# A nanobody against a Coriobacteriales toxin

We start with a nanobody of 121 residues, modelled against the strands and loops of its target, a toxin from Coriobacteriales.

Target sequence: MVKVHDRVTKRHPELSVAGIRRAWDNRVAMALRETSEQDFYIAIGFDDRGRELEMVSVVEDDGTILIFHAMTPPSKKTLFELGIRGGSR

Starting design: QVQLVESGGGLVQAGGSLRLSCAASGFTGSIALAAWYRQAPGKEREWVAAINGRDGGTRYADSVKGRFTISRDNAKNTVYLQMNSLKPEDTAVYYCNVWIKLPSGLVYDYWGQGTQVTVSA

A model of the two together, with the target as the first chain:
Amino acid sequence: MVKVHDRVTKRHPELSVAGIRRAWDNRVAMALRETSEQDFYIAIGFDDRGRELEMVSVVEDDGTILIFHAMTPPSKKTLFELGIRGGSR
Amino acid sequence: QVQLVESGGGLVQAGGSLRLSCAASGFTGSIALAAWYRQAPGKEREWVAAINGRDGGTRYADSVKGRFTISRDNAKNTVYLQMNSLKPEDTAVYYCNVWIKLPSGLVYDYWGQGTQVTVSA
């Protein structure tokens, strides 16, 4: 199951849970960010209104994919890390 | 190109066992995460089990905990689901989902075609 942390939509009231889940399900790019404690997955996708979202998730112990960060537009750092710009711009 | 081939499904009586396999080929890099999902007729696809590619940690849905075991064989790039003490409610099409990390650091997920498991009373 894909869940969106409550604080994501509190911080970004223009985003909806359903839109974020749709962007995750239709990811155009994703990368693994390894940390000492757990793995984070950074992804780019489009919500149901066509907005490009950056998202960060973790896989919880019950198999839930928890999206705890989402924003639009994606940061330049995220686009560069995922190679979506491919060094353009 | 990445291919996932699922096998091991079939018809089994309640209390029986099956072992599902998901053989991954055609990639460079590593498996970051592998998971099994299932979908019964008229129901949404549900997560069953997962294995972390980095540390080998396993996770299970409560409905299968203690009966199912996920594992992998790195030499064969194959993920397994050992299903013991099977029940009629385990009847579903089972899908493997494999997240592959390329040397670039990019991650792509792939789905198998599904294998039918039918558990008779």
């Amino acid at each position: 199951m894909v869940k969106v942390h409550d604080r994501v939509t509190k911080r970004h009231p223009e985003l909806s849970v359903a839109g974020i889940r749709r962007a995750w399900d239709n990811r155009v790019a994703m990368a693994l960010r390894e940390t000492s404690e757990q793995d984070f997955y950074i992804a780019i996708g489009f919500d149901d209104r066509g907005r490009e979202l950056e998202m960060v998730s973790v896989v919880e112990d019950d198999g839930t994919i928890l999206i705890f960060h989402a924003m639009t537009p994606p940061s330049k750092k995220t686009l560069f890390e995922l190679g979506i710009r491919g060094g353009s711009r | 190109q990445v291919q996932l081939v699922e096998s091991g499904g079939g018809l089994v009586q309640a209390g029986g066992s099956l072992r599902l396999s998901c053989a991954a080929s055609g990639f460079t890099g590593s498996i970051a995460l592998a998971a099994w999902y299932r979908q019964a007729p008229g129901k949404e696809r549900e997560w069953v089990a997962a294995i972390n590619g980095r540390d080998g940690g396993t996770r299970y849905a409560d409905s299968v905990k203690g009966r199912f075991t996920i594992s992998r064989d790195n030499a064969k790039n194959t993920v397994y689901l050992q299903m013991n003490s099977l029940k009629p409610e385990d009847t579903a099409v089972y899908y493997c989902n494999v997240w592959i990390k390329l040397p670039s650091g990019l991650v792509y997920d792939y789905w198998g075609q599904g294998t039918q498991v039918t558990v008779s009373a």

Every structure and binding effect here is a computed prediction, not an experimental finding. Numbering runs sequentially along each chain and follows no antibody scheme.

The binder's CDR3 lies along the target strand from Met30 to Leu32. Its Val107 pairs with that strand's backbone, Trp99 rests on the target's Met30, Tyr41 and Ile65, and Asp109 forms a salt bridge with the target's Arg27. CDR2 faces acidic target residues, including Asp39, Glu60 and Asp61. Each step edits the best design so far, and only improvements carry forward.

## The salt bridges and the acidic loop

With D109Y in place, predicted binding falls. The binder's Asp109 pairs with the target's Arg27, whereas the tyrosine variant has no reliable pose. A neutral ring cannot form that salt bridge, which probably accounts for the loss, so we keep aspartate.

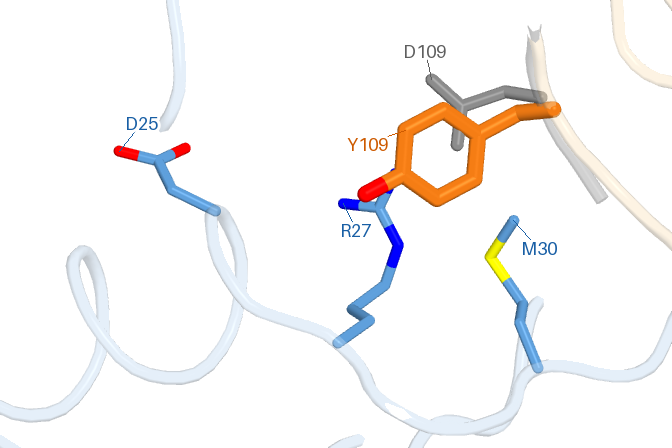
D109Y on the earlier pose, with the old side chain gray, the new one orange and the target's Asp25, Arg27 and Met30 blue. Dashes in these pictures mark polar contacts in a single prediction; only those that persist from model to model count as bonds in the text.

Compared with the best design so far, the R59S variant ranks higher for predicted binding. In CDR2, arginine forms a salt bridge with the target's Asp61 and hydrogen-bonds to the backbone of Glu60. Serine instead bonds to the backbone of the target's Asp62, partly through its own backbone. A small side chain may let the chains draw closer, and Ser59 carries forward.

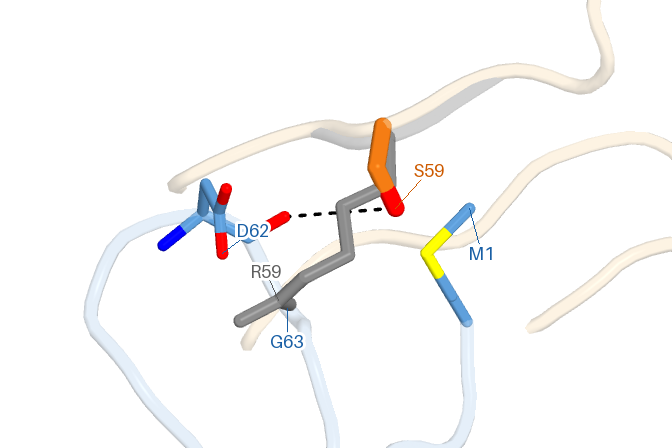
R59S near the target's Met1, Asp62 and Gly63, with the old binder laid onto the new pose.

N52G is predicted to leave us with a far poorer binder. Asn52, also in CDR2, hydrogen-bonds to the backbone of the target's Glu60, and with glycine the binder cannot be placed with confidence. Glycine removes the side chain and adds flexibility, and either could hurt.

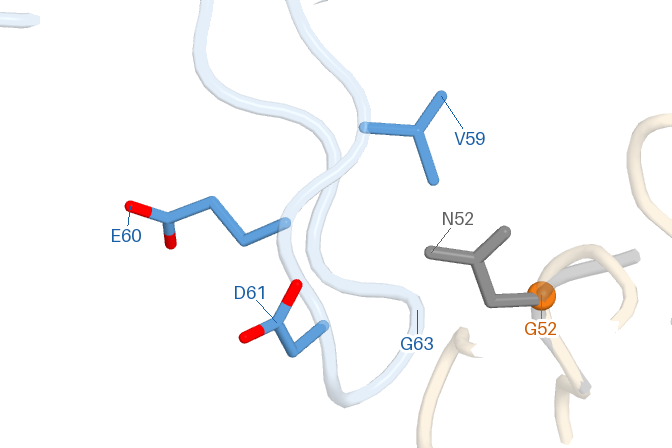
N52G on the earlier pose, beside the target's Val59, Glu60 and Asp61.

Once N52D is made, the binder is expected to grip far more loosely than the best design so far. Again, no dependable pose emerges. Aspartate keeps asparagine's shape but cannot donate a side-chain hydrogen bond, and it brings negative charge toward the target's Glu60 and Asp61. Both substitutions suggest that the amide matters, so Asn52 stays.

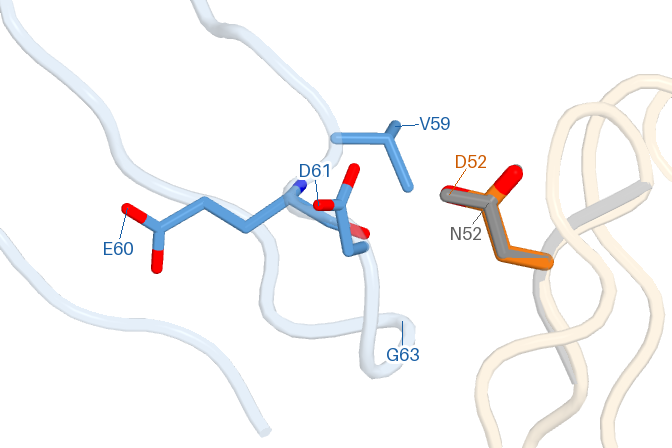
N52D on the earlier pose, with the target's Glu60, Asp61 and Gly63.

## The hydrophobic patch and its rim

With A32Y in CDR1, predicted binding stays about level. Alanine touches the target's Tyr41, and tyrosine reaches its Leu32 as well. Elsewhere, the binder's Ala50 gains contact with the target's Gly63, while the binder's Gly105 loses its backbone bond to Leu32. These changes may cancel, and we keep alanine.

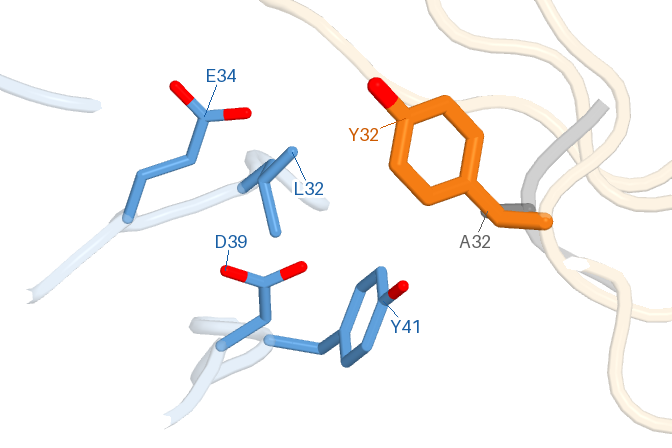
A32Y among the target's Leu32, Glu34, Asp39 and Tyr41.

Set against the best design so far, the variant with W99L and K101R ranks far lower for predicted binding. Trp99 covers the target's Trp24, Met30, Tyr41 and Ile65, while Lys101 lies against its Leu32. The variant's placement is uncertain. Losing the broad ring is a plausible cause, but we cannot separate the edits, and neither is kept.

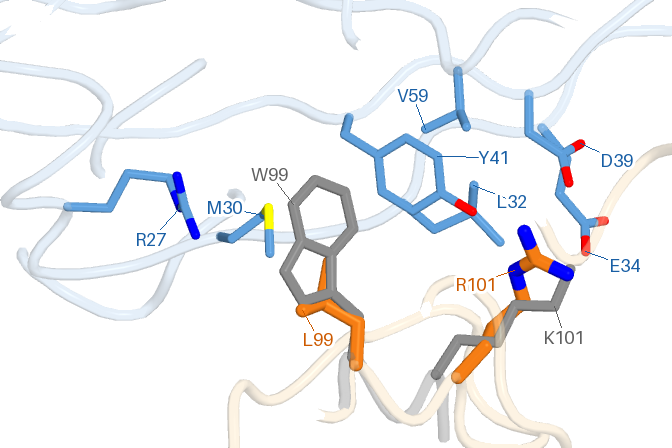
W99L and K101R on the earlier pose, with target residues including Met30, Leu32 and Tyr41.

K101Y, on its own, is predicted to make a far poorer binder. Lysine's contact with the target's Leu32 gives way to an unresolved pose. Lysine offers a slender, flexible hydrocarbon stem, and a rigid ring may not fit the same space. Lys101 stays.

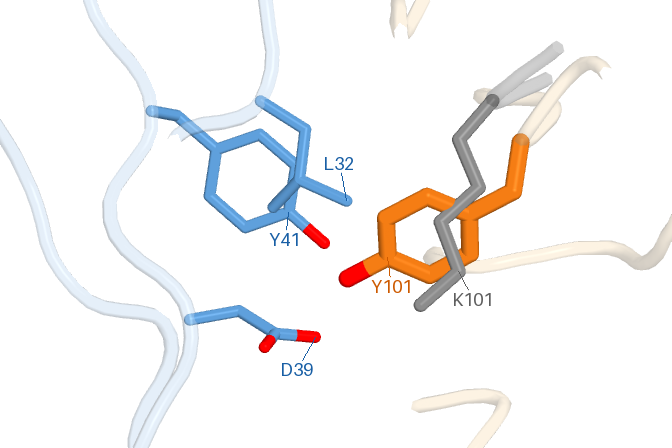
K101Y on the earlier pose, near the target's Leu32, Asp39 and Tyr41.

Once D109S is made, the modelled grip is far looser, with no trustworthy pose. Serine is short and uncharged, so it cannot replace the salt bridge to the target's Arg27. A large and a small neutral residue have now both lost ground here, which points to the charge as the useful feature. We keep Asp109.

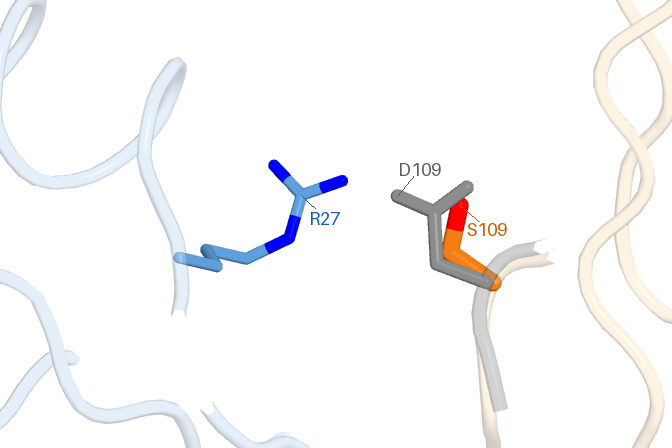
D109S on the earlier pose, opposite the target's Arg27.

## Around Asp61 and Asp62 of the target

With D55K and V107Y in place, predicted binding falls sharply. Asp55 in CDR2 sits against the target's like-charged Asp61. Val107 bonds to the backbone of the target's Met30 and nestles against Met30, Ala31, Leu32 and Tyr41. The variant has no clear pose. Tyrosine might crowd the strand, but this step isolates neither edit, and both are dropped.

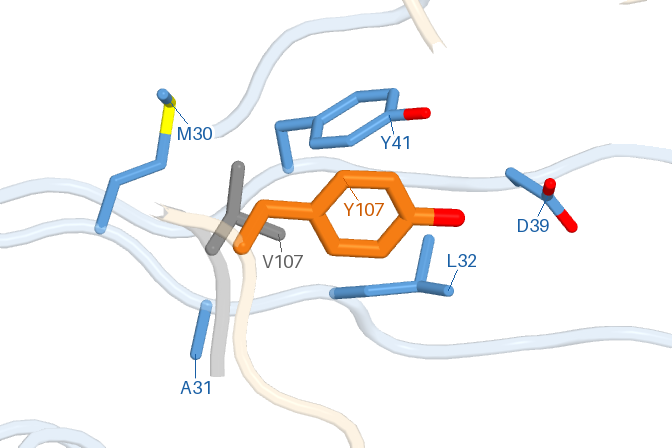
V107Y on the earlier pose, by the target's Met30, Ala31, Leu32 and Tyr41.

The variant with L33G and D55E ranks far below the best design so far for predicted binding, and its position on the target is unsettled. Glycine removes the CDR1 side chain that touches the target's Ile65, while glutamate retains a negative charge near its Asp61. Either could contribute, and we keep neither.

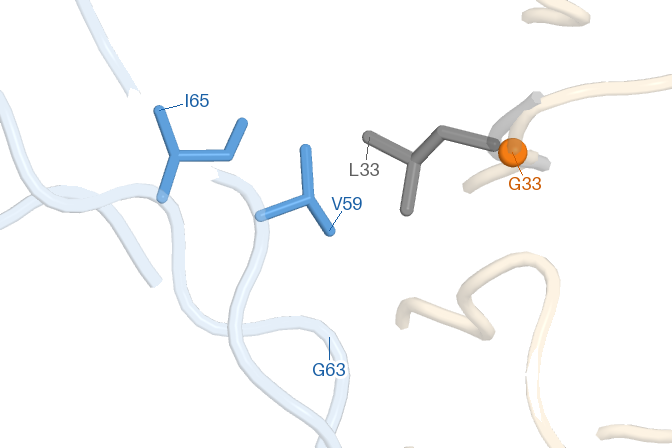
L33G on the earlier pose, with the target's Val59, Gly63 and Ile65.

S59D is predicted to leave the nanobody a poorer binder. Serine hydrogen-bonds to the backbone of the target's Asp62, whereas aspartate yields no convincing pose. Repulsion from this acidic loop is a likely reason, and Ser59 stays.

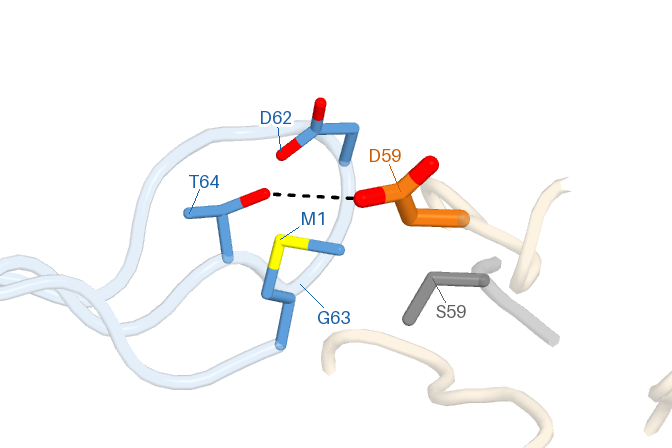
S59D beside the target's Met1, Asp62, Gly63 and Thr64.

## Along CDR3

Once G105N is made, the binder is expected to grip more tightly than the best design so far. Both glycine and asparagine make a backbone hydrogen bond with the target's Leu32, so the contacts do not explain the gain. Asn105 carries forward alongside Ser59.

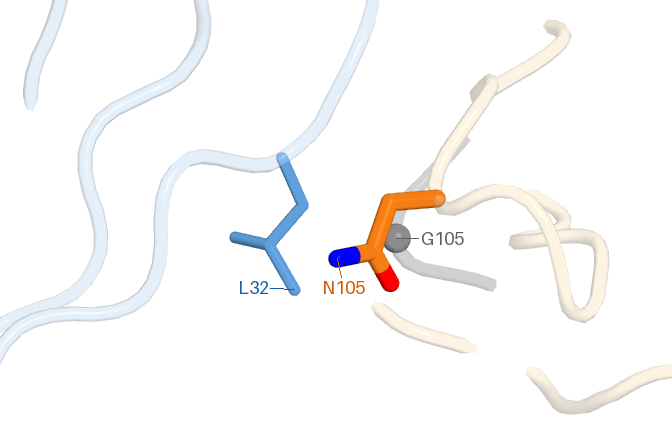
G105N next to the target's Leu32.

With K101M and L106M in place, predicted binding is about unchanged. Methionine at 101 leans on the target's Leu32 as lysine does, suggesting that a flexible stem may matter more here than charge. Leu106 rests on the target's Leu82, whereas Met106 only brushes Met30, Ala31, Glu81 and Leu82. The binder's Leu33 also gains contact with the target's Val59. Neither edit is kept.

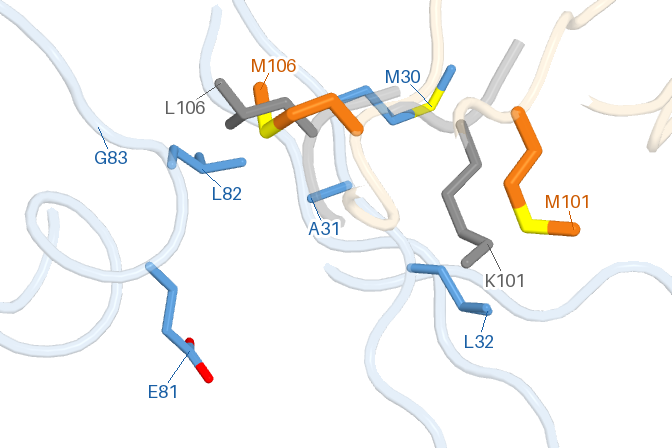
K101M and L106M with the target's Met30, Ala31, Leu32, Glu81 and Leu82.

Benchmarked against the best design so far, W99A ranks far lower for predicted binding. Tryptophan spans the target's Trp24, Met30, Tyr41, Val59 and Ile65, and the alanine variant cannot be placed reliably. This time position 99 changes alone, and the likely lesson is that a methyl group cannot cover so wide a hydrophobic patch. Trp99 stays.

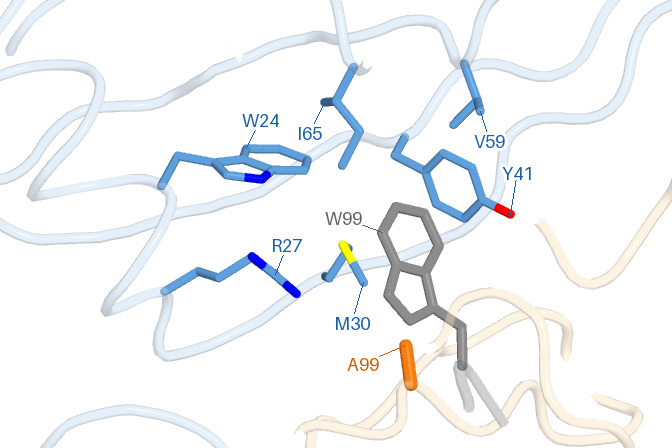
W99A with the target's Trp24, Met30, Tyr41, Val59 and Ile65.

V107L is predicted to give a poorer binder. Leucine preserves the backbone bond to the target's Met30 and the contacts with Met30, Ala31 and Leu32, and it even adds Tyr41. Those contacts do not explain the loss. Perhaps compact, beta-branched valine better suits a strand pairing, and we keep it.

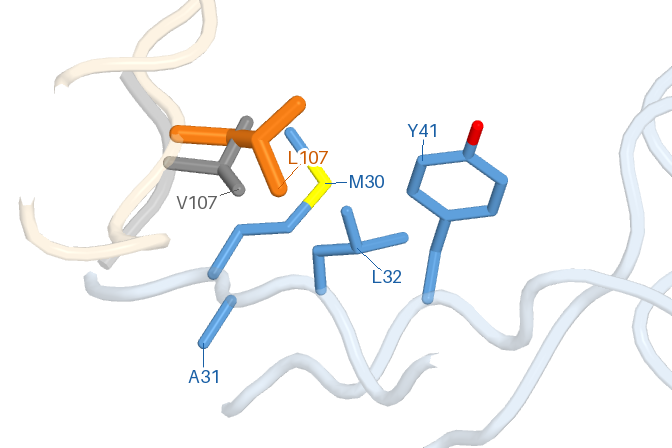
V107L against the target's Met30, Ala31, Leu32 and Tyr41.

## The acidic loop and the helix at Leu82

Once S59E is made, the binder is expected to hold the target far more loosely. In the best design so far, serine sits against the target's Asp62, and with glutamate no credible pose remains. As with aspartate, negative charge beside an acidic loop is the probable trouble, so serine stays.

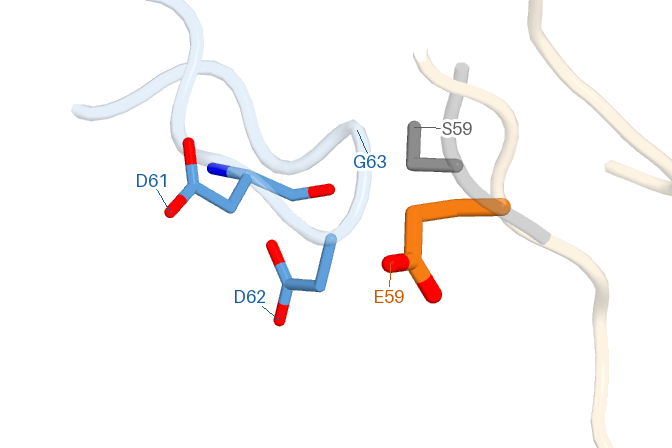
S59E near the target's Asp61, Asp62 and Gly63.

With D55K and L106M in place, predicted binding rises sharply. Asp55 has no steady target contact at this point, whereas Lys55 lies against the target's Asp61. The binder's Asn52 now touches Asp61 too, and its Gly57 gains a backbone hydrogen bond with that residue. Met106 trades leucine's contact with the target's Leu82 for glancing ones with Met30, Ala31 and Leu82.

Reversing the charge may help CDR2 settle onto the acidic loop, although no salt bridge appears there. Neither edit is tested alone, so the credit belongs to the pair, and both carry forward.

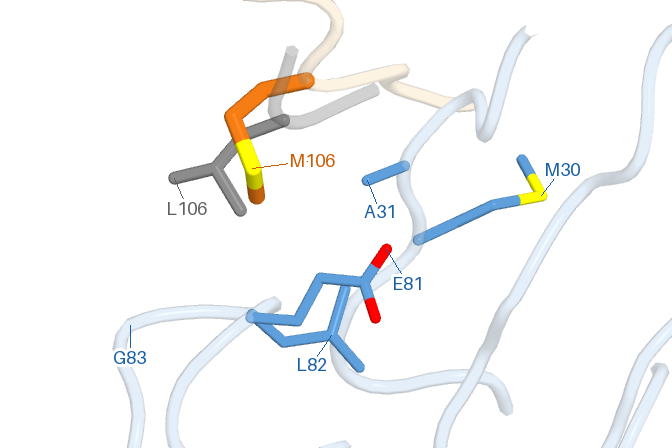
L106M with the target's Met30, Ala31, Glu81 and Leu82.

## The whole interface

The best design overall carries D55K, R59S, G105N and L106M. It is predicted to bind far better than the start, with a confidently modelled interface.

Final design: QVQLVESGGGLVQAGGSLRLSCAASGFTGSIALAAWYRQAPGKEREWVAAINGRKGGTSYADSVKGRFTISRDNAKNTVYLQMNSLKPEDTAVYYCNVWIKLPSNMVYDYWGQGTQVTVSA

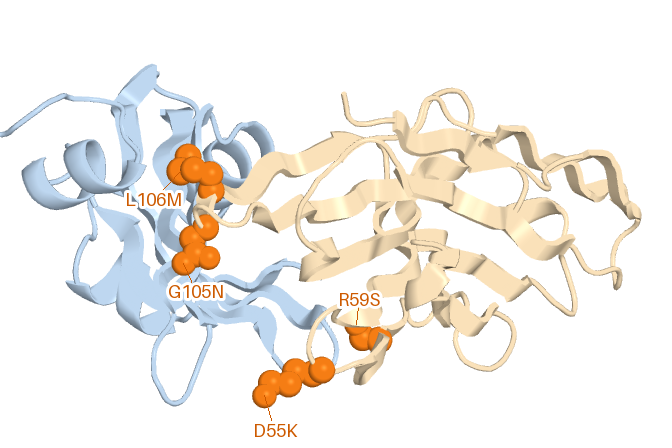
The final complex, with the target pale blue, the binder pale orange and the side chains that differ from the start as orange spheres.

So what does this target want? In CDR3, the predictions favor a broad aromatic at 99 over the hydrophobic patch, a compact valine at 107 and a negative charge at 109 facing the target's Arg27. They favor a slender side chain at 101 and asparagine over glycine at 105, with the backbones of 105 and 107 pairing along the target strand.

In CDR2, they favor an amide at 52 and a small, neutral serine at 59, both bonding to the target's backbone from Glu60 to Asp62. Lysine at 55 is favored in company with methionine at 106.

They argue against negative charge at 52 or 59, glycine at 52, a smaller residue at 99, tyrosine at 101, extra bulk at 107 and loss of the charge at 109.